Minibinder designs against a putative Se/S carrier protein-like domain

A phenylalanine on a helix marks this binding site, with charged residues nearby and strands alongside. The target is a putative Se/S carrier protein-like domain-containing protein from Eubacteriales, possibly just one domain of it, and the binder is a helical protein of 91 residues. All structures and binding effects here are predictions, not measurements.

Target sequence: MEYYYAGVEIRSHAFILERRLKDEGIKCEITYMPRELMTDLCNLGVRFQHENLRKAIDIIRHLGLPGCKLYKEVVTPDRLYYYDIHV

Starting binder: NSEEKSEEALANLVRDALEALRRKGFPPEDLEQAREPLTNLLIRLFVDGPVEVTRETASAATRKELRKSVPDISEKRLDRFVQIFVDFLFN

Predicted starting complex, target first:
């Protein structure tokens, strides 16, 4: 099961993004961001599954929240990796 | 469920915002009086309310709530409380 994390610079924007994704029918949840992704982001973001990726990208681009970044979570036997997905 | 996670995150957000206020010298009794009312306010704004919450609407709602929950607060302290709390949400 592959997951994606959308991070934001502004705390309230995480809740705005979650509401917009849910309003468009995307199953998602507020989450605390993985520590390694928090350099320029706040600690809150939104987590969702791969099946919603294309629709979520379109919504994020349309919404235009400043500094919003999207990451793919990849699970290996040894560790978790996070890869930047340009939006 | 995802709504429960959102409410928990908002409660934690209020706790952290009130800690920032405590560090700026606000009395602990005022902060404790405000904690549950402000948590319920944010749930109404972000979980149950309109899709778009702005700095302006959050400020007005926070001021109104604080006048009820901390009735002895001076206008000067109320202004500062609202600014710091809302800045925590939007900065």
């Amino acid at each position: 099961m592959e997951y994606y994390y959308a991070g934001v610079e502004i705390r309230s924007h995480a809740f705005i993004l979650e509401r917009r994704l849910k309003d468009e029918g995307i199953k998602c949840e507020i989450t605390y961001m993985p520590r390694e992704l928090m350099t320029d982001l706040c600690n809150l973001g939104v987590r969702f599954q791969h099946e919603n990726l294309r629709k979520a990208i379109d919504i994020i681009r349309h919404l235009g929240l400043p500094g919003c970044k999207l990451y793919k979570e990849v699970v290996t036997p040894d560790r978790l990796y996070y890869y930047d997905i340009h939006v | 469920n995802s709504e429960e996670k959102s409410e928990e995150a908002l409660a934690n957000l209020v706790r952290d915002a009130l800690e920032a206020l405590r560090r700026k010298g606000f009395p602990p009794e005022d902060l404790e009086q405000a904690r549950e009312p402000l948590t319920n306010l944010l749930i109404r704004l972000f979980v149950d309310g309109p899709v778009e919450v702005t700095r302006e609407t959050a400020s007005a709602a926070t001021r109104k709530e604080l006048r009820k929950s901390v009735p002895d607060i001076s206008e000067k302290r109320l202004d500062r409380f609202v600014q710091i709390f809302v800045d925590f949400l939007f900065n």

Each design alters the binder's parent sequence, the best so far, and is compared with it. The parent sequence changes only where stated.

Design 1. S6I and A9Y alter the binder's first helix, where Ser6 hydrogen-bonds to target Glu18 and Ala9 rests against target Phe15. Computed binding drops sharply, and no reliable pose emerges. Either the lost hydroxyl or the bulky new ring could be responsible.

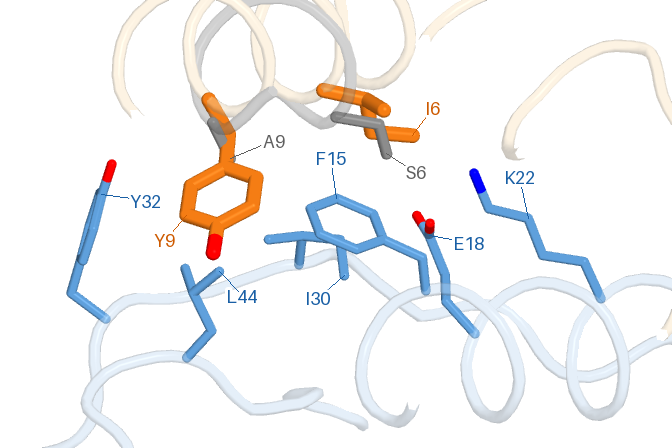
S6I and A9Y overlaid on the parent's pose near target Phe15, Glu18 and Tyr32, with old side chains gray, new ones orange and target residues blue. Throughout, dashed lines are the polar contacts of just the one model drawn; the description keeps to bonds found in a majority of the models.

Design 2. S2G replaces a first-helix serine that hydrogen-bonds to target Lys22 and lies against Glu29, while L45S replaces a second-helix leucine that grazes target Arg19. The pair is computed to be highly unfavorable, and the binder's placement becomes uncertain. Glycine cannot supply the side-chain bond, and either substitution might loosen its helix.

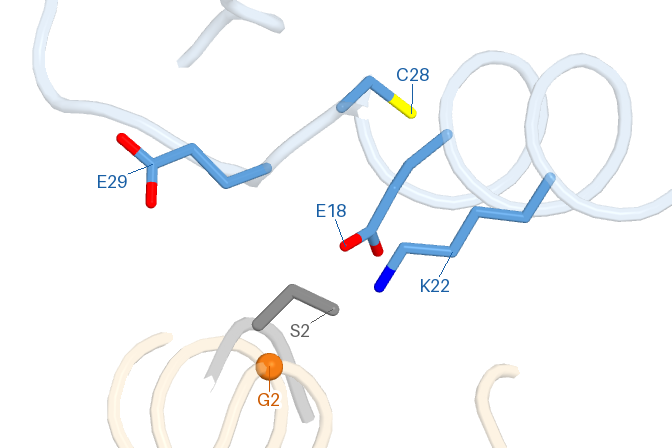
S2G with target Glu18, Lys22 and Glu29.

Design 3. F46Q removes a second-helix ring that packs against target Ser12 and Phe15. The modelled interaction gets much weaker, with no dependable pose. A flexible, polar glutamine probably cannot replace the ring's broad nonpolar face.

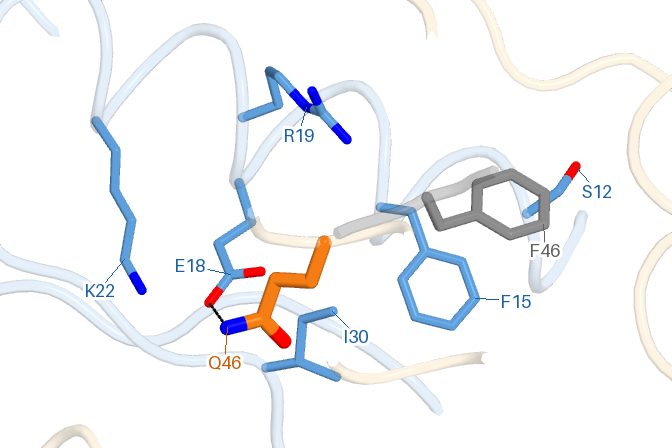
F46Q with target Ser12, Phe15 and Arg19.

Design 4. V51I enlarges a loop valine that only brushes target Arg19. Computed binding is essentially unchanged, so the parent sequence stays. Isoleucine makes no lasting contact, suggesting a position at the fringe of the interface.

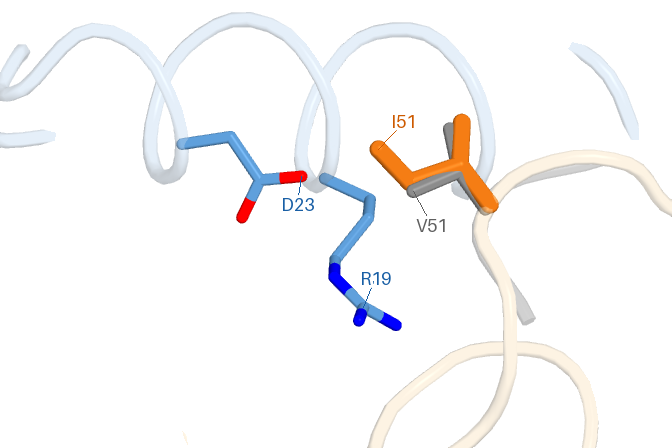
V51I with target Arg19 and Asp23.

Design 5. F88R and L89I fall in the fourth helix. Phe88 packs against target Arg11 and hydrogen-bonds to it through its backbone, while the Leu89 backbone bonds to target Ser12. The design underperforms in silico. Arg88 hardly reaches Arg11, perhaps through charge repulsion, and Ile89 keeps a bond to Ser12 but loses the one between backbones. A new salt bridge from binder Asp16 to Arg11 evidently does not compensate.

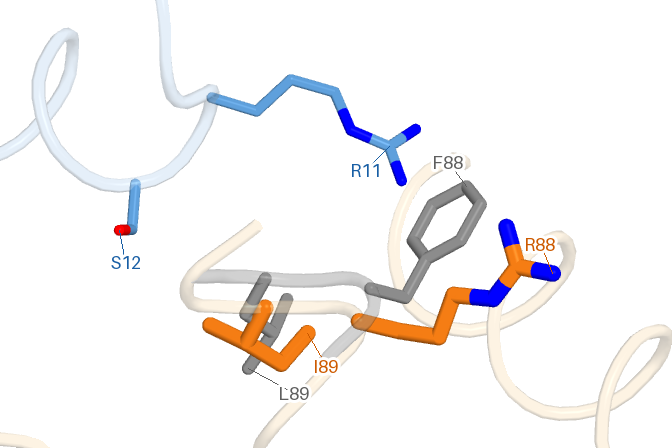
F88R and L89I with target Arg11 and Ser12.

Design 6. N12M replaces the first-helix asparagine that hydrogen-bonds to target Tyr32. This is predicted to destabilize the complex severely, leaving no trustworthy pose. Methionine lacks the amide that probably secures this strand contact.

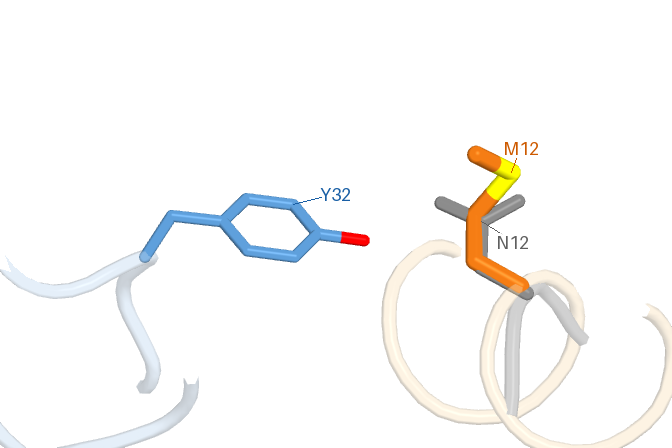
N12M with target Tyr32.

Design 7. S2A and S6N change the serines bonded to target Lys22 and Glu18, respectively. Computed binding goes far down, and the pose is unresolved. Alanine has no hydroxyl, and asparagine holds its polar group farther out, but their effects cannot be separated.

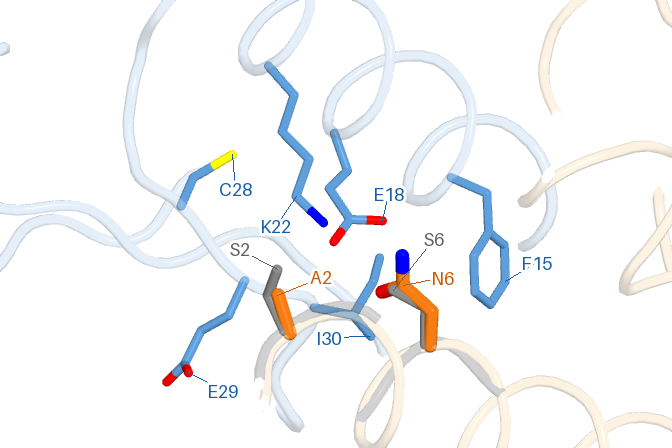
S2A and S6N overlaid on the parent's pose near target Glu18, Lys22 and Glu29.

Design 8. S2L puts leucine in place of the serine that meets target Lys22 and Glu29. It underperforms by a wide margin in silico and finds no clear placement. As a lone substitution, it implicates position 2 directly: a greasy side chain seems ill suited to these charged neighbors.

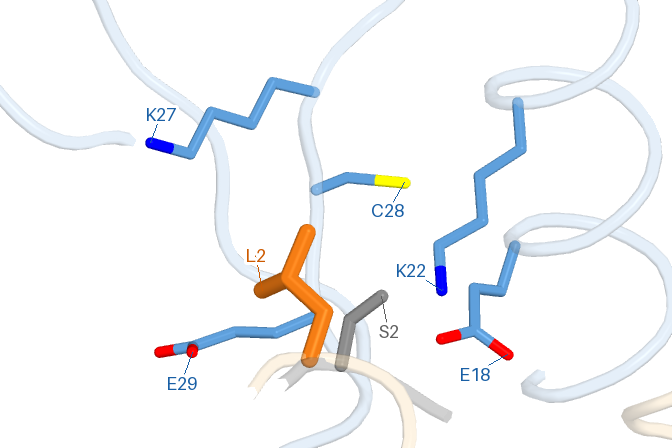
S2L with target Lys22, Lys27 and Glu29.

Design 9. L10V shortens a first-helix leucine lying against target Phe15. The modelled interaction weakens greatly, and no convincing pose remains. Valine may fall short of the ring, and its branching near the backbone suits helices less well.

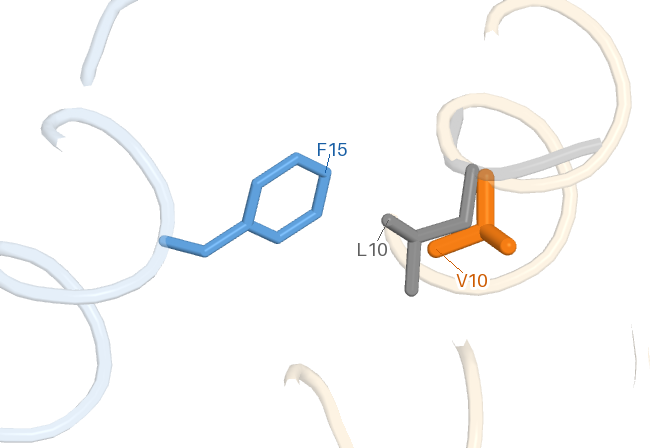
L10V with target Phe15.

Design 10. F46Y adds a hydroxyl to the ring touching target Ser12 and Phe15, and F88L replaces the residue holding target Arg11. Together they are computed to be strongly unfavorable. Tyr46 keeps only Phe15, and Leu88 has no steady contact. Binder Leu89 loses its bond to the Ser12 backbone, and Phe90 its packing there. Binder Ala9 gains target Leu44 and Asp16 pairs with Arg11, but the loosening around Ser12 probably matters more, whichever substitution causes it.

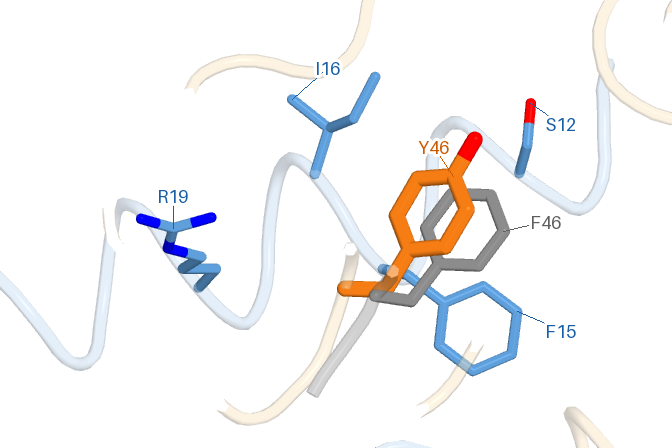
F46Y with target Ser12, Phe15 and Ile16.

Design 11. L13T puts a smaller, polar residue where a first-helix leucine packs against target Arg11. Computed binding goes up, and this becomes the parent sequence. Thr13 still touches Arg11, and the backbone of binder Val47 gains a hydrogen bond to target Arg19. The smaller side chain may let the binder settle differently.

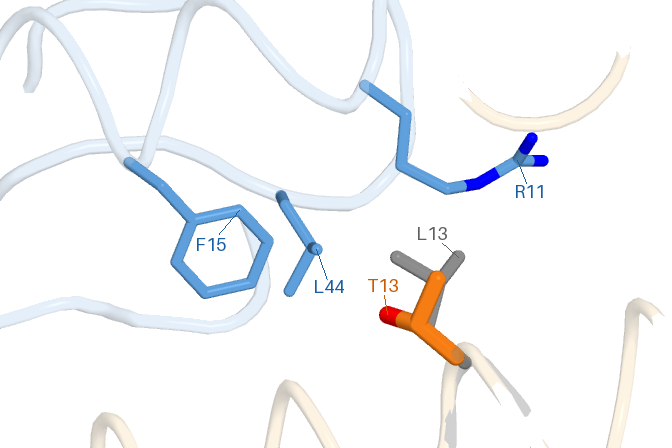
L13T with target Arg11, Phe15 and Leu44.

Design 12. A9L enlarges the alanine against target Phe15, and V53I enlarges a loop valine skimming target Ile16. The modelled interaction gets weaker. Leu9 reaches target Phe15, Ile30, Thr31, Tyr32 and Leu44, while Ile53 remains marginal and binder Lys5 stops packing against target Glu29. Extra bulk might displace the first helix, although neither substitution is isolated.

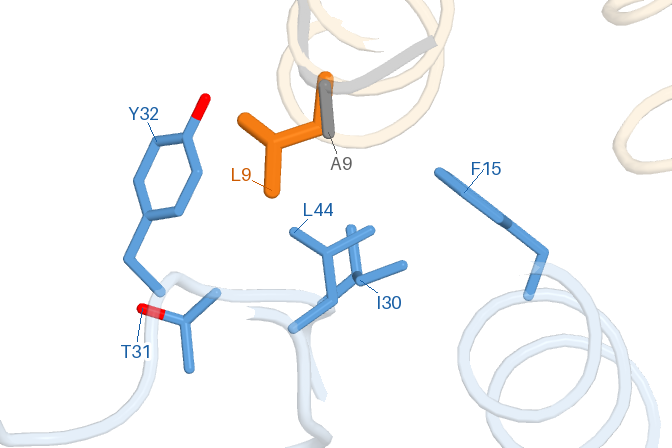
A9L with target Phe15, Ile30, Tyr32 and Leu44.

Design 13. L10F offers an aromatic ring in place of the leucine on target Phe15. The substitution is predicted to destabilize the complex greatly. Phe10 still meets Phe15, but binder Ala9 shifts from that ring to target Ile30. Since valine also fares badly, the position seems to need leucine's particular shape.

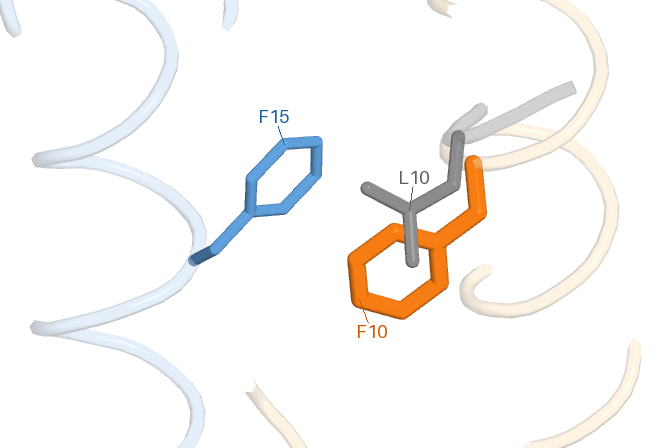
L10F with target Phe15.

Design 14. S6D introduces an acid where serine hydrogen-bonds to target Glu18. Computed binding falls steeply. Asp6 forms a salt bridge with target Lys22 but sits close to the negative Glu18, and binder Ser2 no longer packs against target Glu29. Repulsion and the lost hydrogen bond likely outweigh the new pairing.

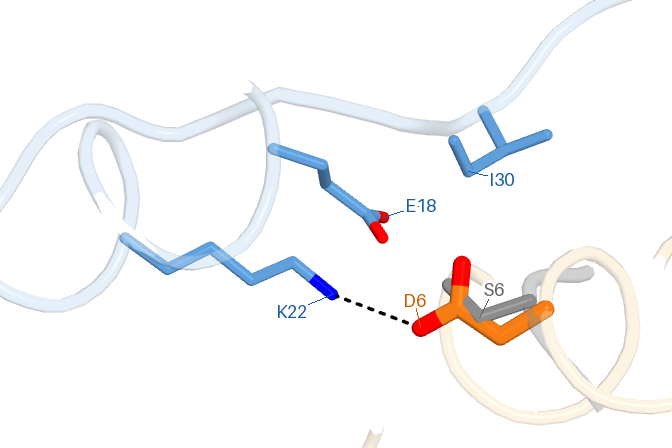
S6D with target Glu18, Lys22 and Ile30.

Design 15. L89R changes the fourth-helix leucine whose backbone bonds to target Ser12. The design underperforms heavily in silico, without a credible pose. Backbone contacts alone do not explain this, though leucine may help position the helix end, and arginine brings positive charge toward target Arg11.

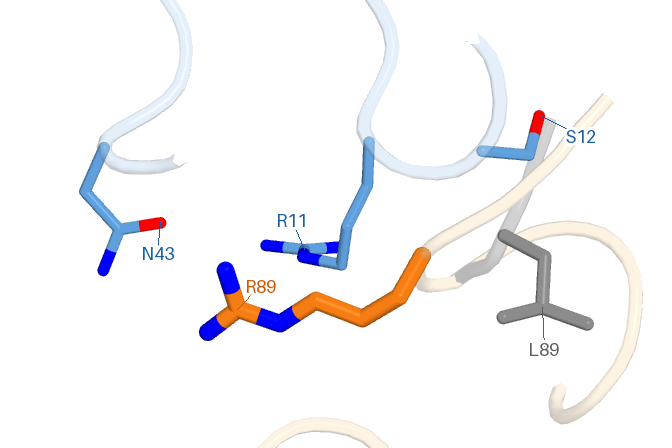
L89R overlaid on the parent's pose near target Arg11, Ser12 and Asn43.

Design 16. F46Q recurs in the current parent sequence, where Phe46 covers target Ile16 as well as Ser12 and Phe15. It is again computed to be very unfavorable, with no settled pose. The same result in both backgrounds supports a need for nonpolar packing here.

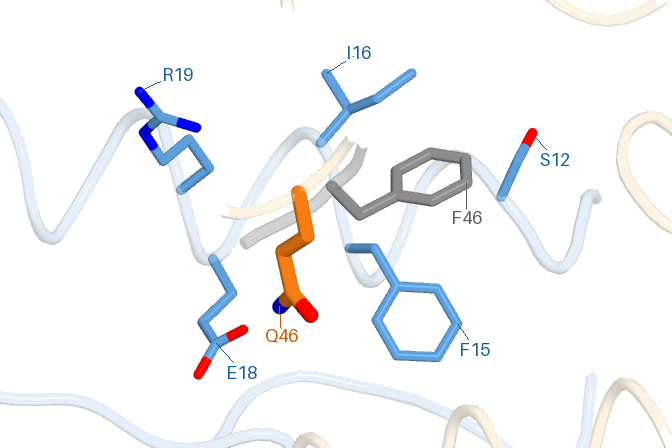
F46Q overlaid on the parent's pose near target Ser12, Phe15 and Ile16.

Design 17. S2K places a long, positive side chain where serine contacts target Lys22 and Glu29. The modelled interaction becomes far weaker. Lys2 makes only glancing contact with Lys22 and no salt bridge to Glu29. As with the other replacements here, losing the compact hydroxyl is a plausible cause.

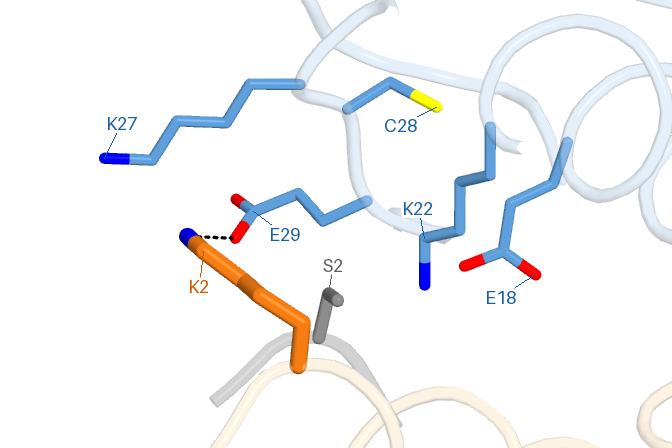
S2K with target Lys22, Lys27 and Glu29.

Design 18. V86I enlarges a fourth-helix valine that has no persistent contact with the target. It outperforms the parent sequence in silico and replaces it. Ile86 has no such contact either, so the interface does not explain the gain. Better packing within the binder is one possibility.

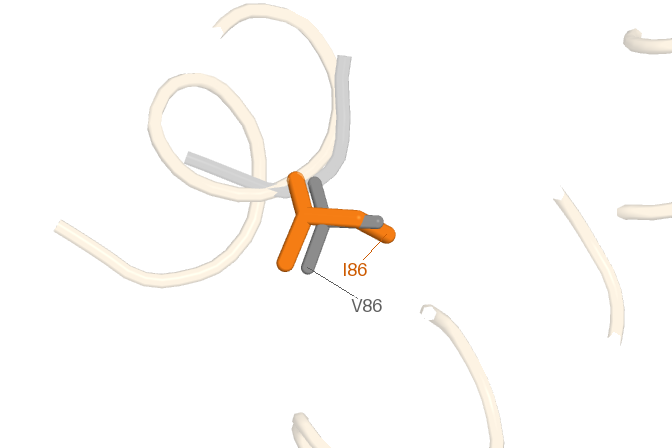
V86I, with no target residue close enough to be drawn.

Design 19. S6T adds a methyl group to the serine bonded to target Glu18, and E19R reverses the charge of a first-helix residue with no steady target contact. The pair is predicted to stabilize the complex and is carried forward. Thr6 keeps the Glu18 hydrogen bond and packs against target Phe15, Glu18 and Ile30, while binder Arg19 stays out of steady contact. Keeping the hydroxyl while adding packing is an appealing explanation, but E19R may contribute too.

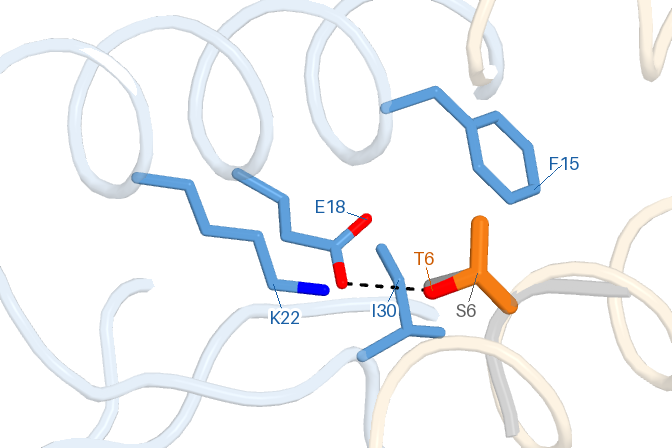
S6T with target Phe15, Glu18, Lys22 and Ile30.

Design 19 is the best overall, carrying S6T, L13T, E19R and V86I. Its computed binding is far above that of the starting binder, and its interface is modelled with confidence.

Final binder: NSEEKTEEALANTVRDALRALRRKGFPPEDLEQAREPLTNLLIRLFVDGPVEVTRETASAATRKELRKSVPDISEKRLDRFVQIFIDFLFN

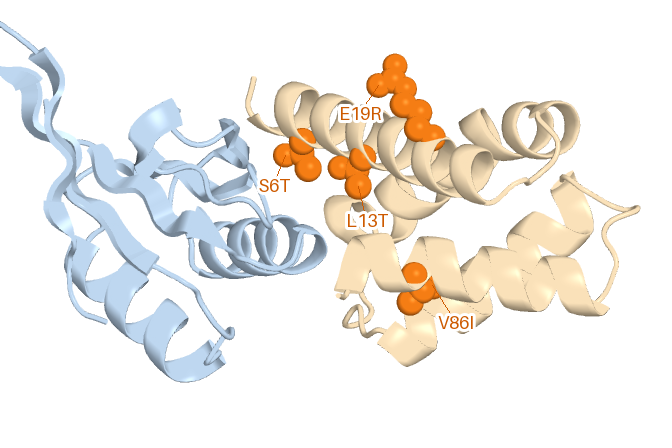
The final complex, with the target pale blue, the binder pale orange and side chains that differ from the start as orange spheres.

The predictions favor closely fitted nonpolar residues around target Phe15: leucine at binder position 10, phenylalanine at 46 and probably a small alanine at 9. Beside that patch they favor compact polar side chains, with Ser2 for target Lys22, Thr6 or Ser6 for Glu18, and Asn12 for Tyr32. Binder Lys5 adds a salt bridge to target Glu29.

Binder Phe88, Leu89 and Phe90 hold target Arg11 and Ser12 through packing and backbone bonds, while the backbones of Val47 and Gly49 engage target Arg19. Threonine at 13 and isoleucine at 86 are also favored, although neither makes steady target contact in the final model.

The predictions argue against an acid at binder position 6, a long side chain at 2, resizing Leu10, glutamine at 46, methionine at 12 and arginine at 89. An added salt bridge or broader packing is not expected to help if it comes at the cost of existing contacts.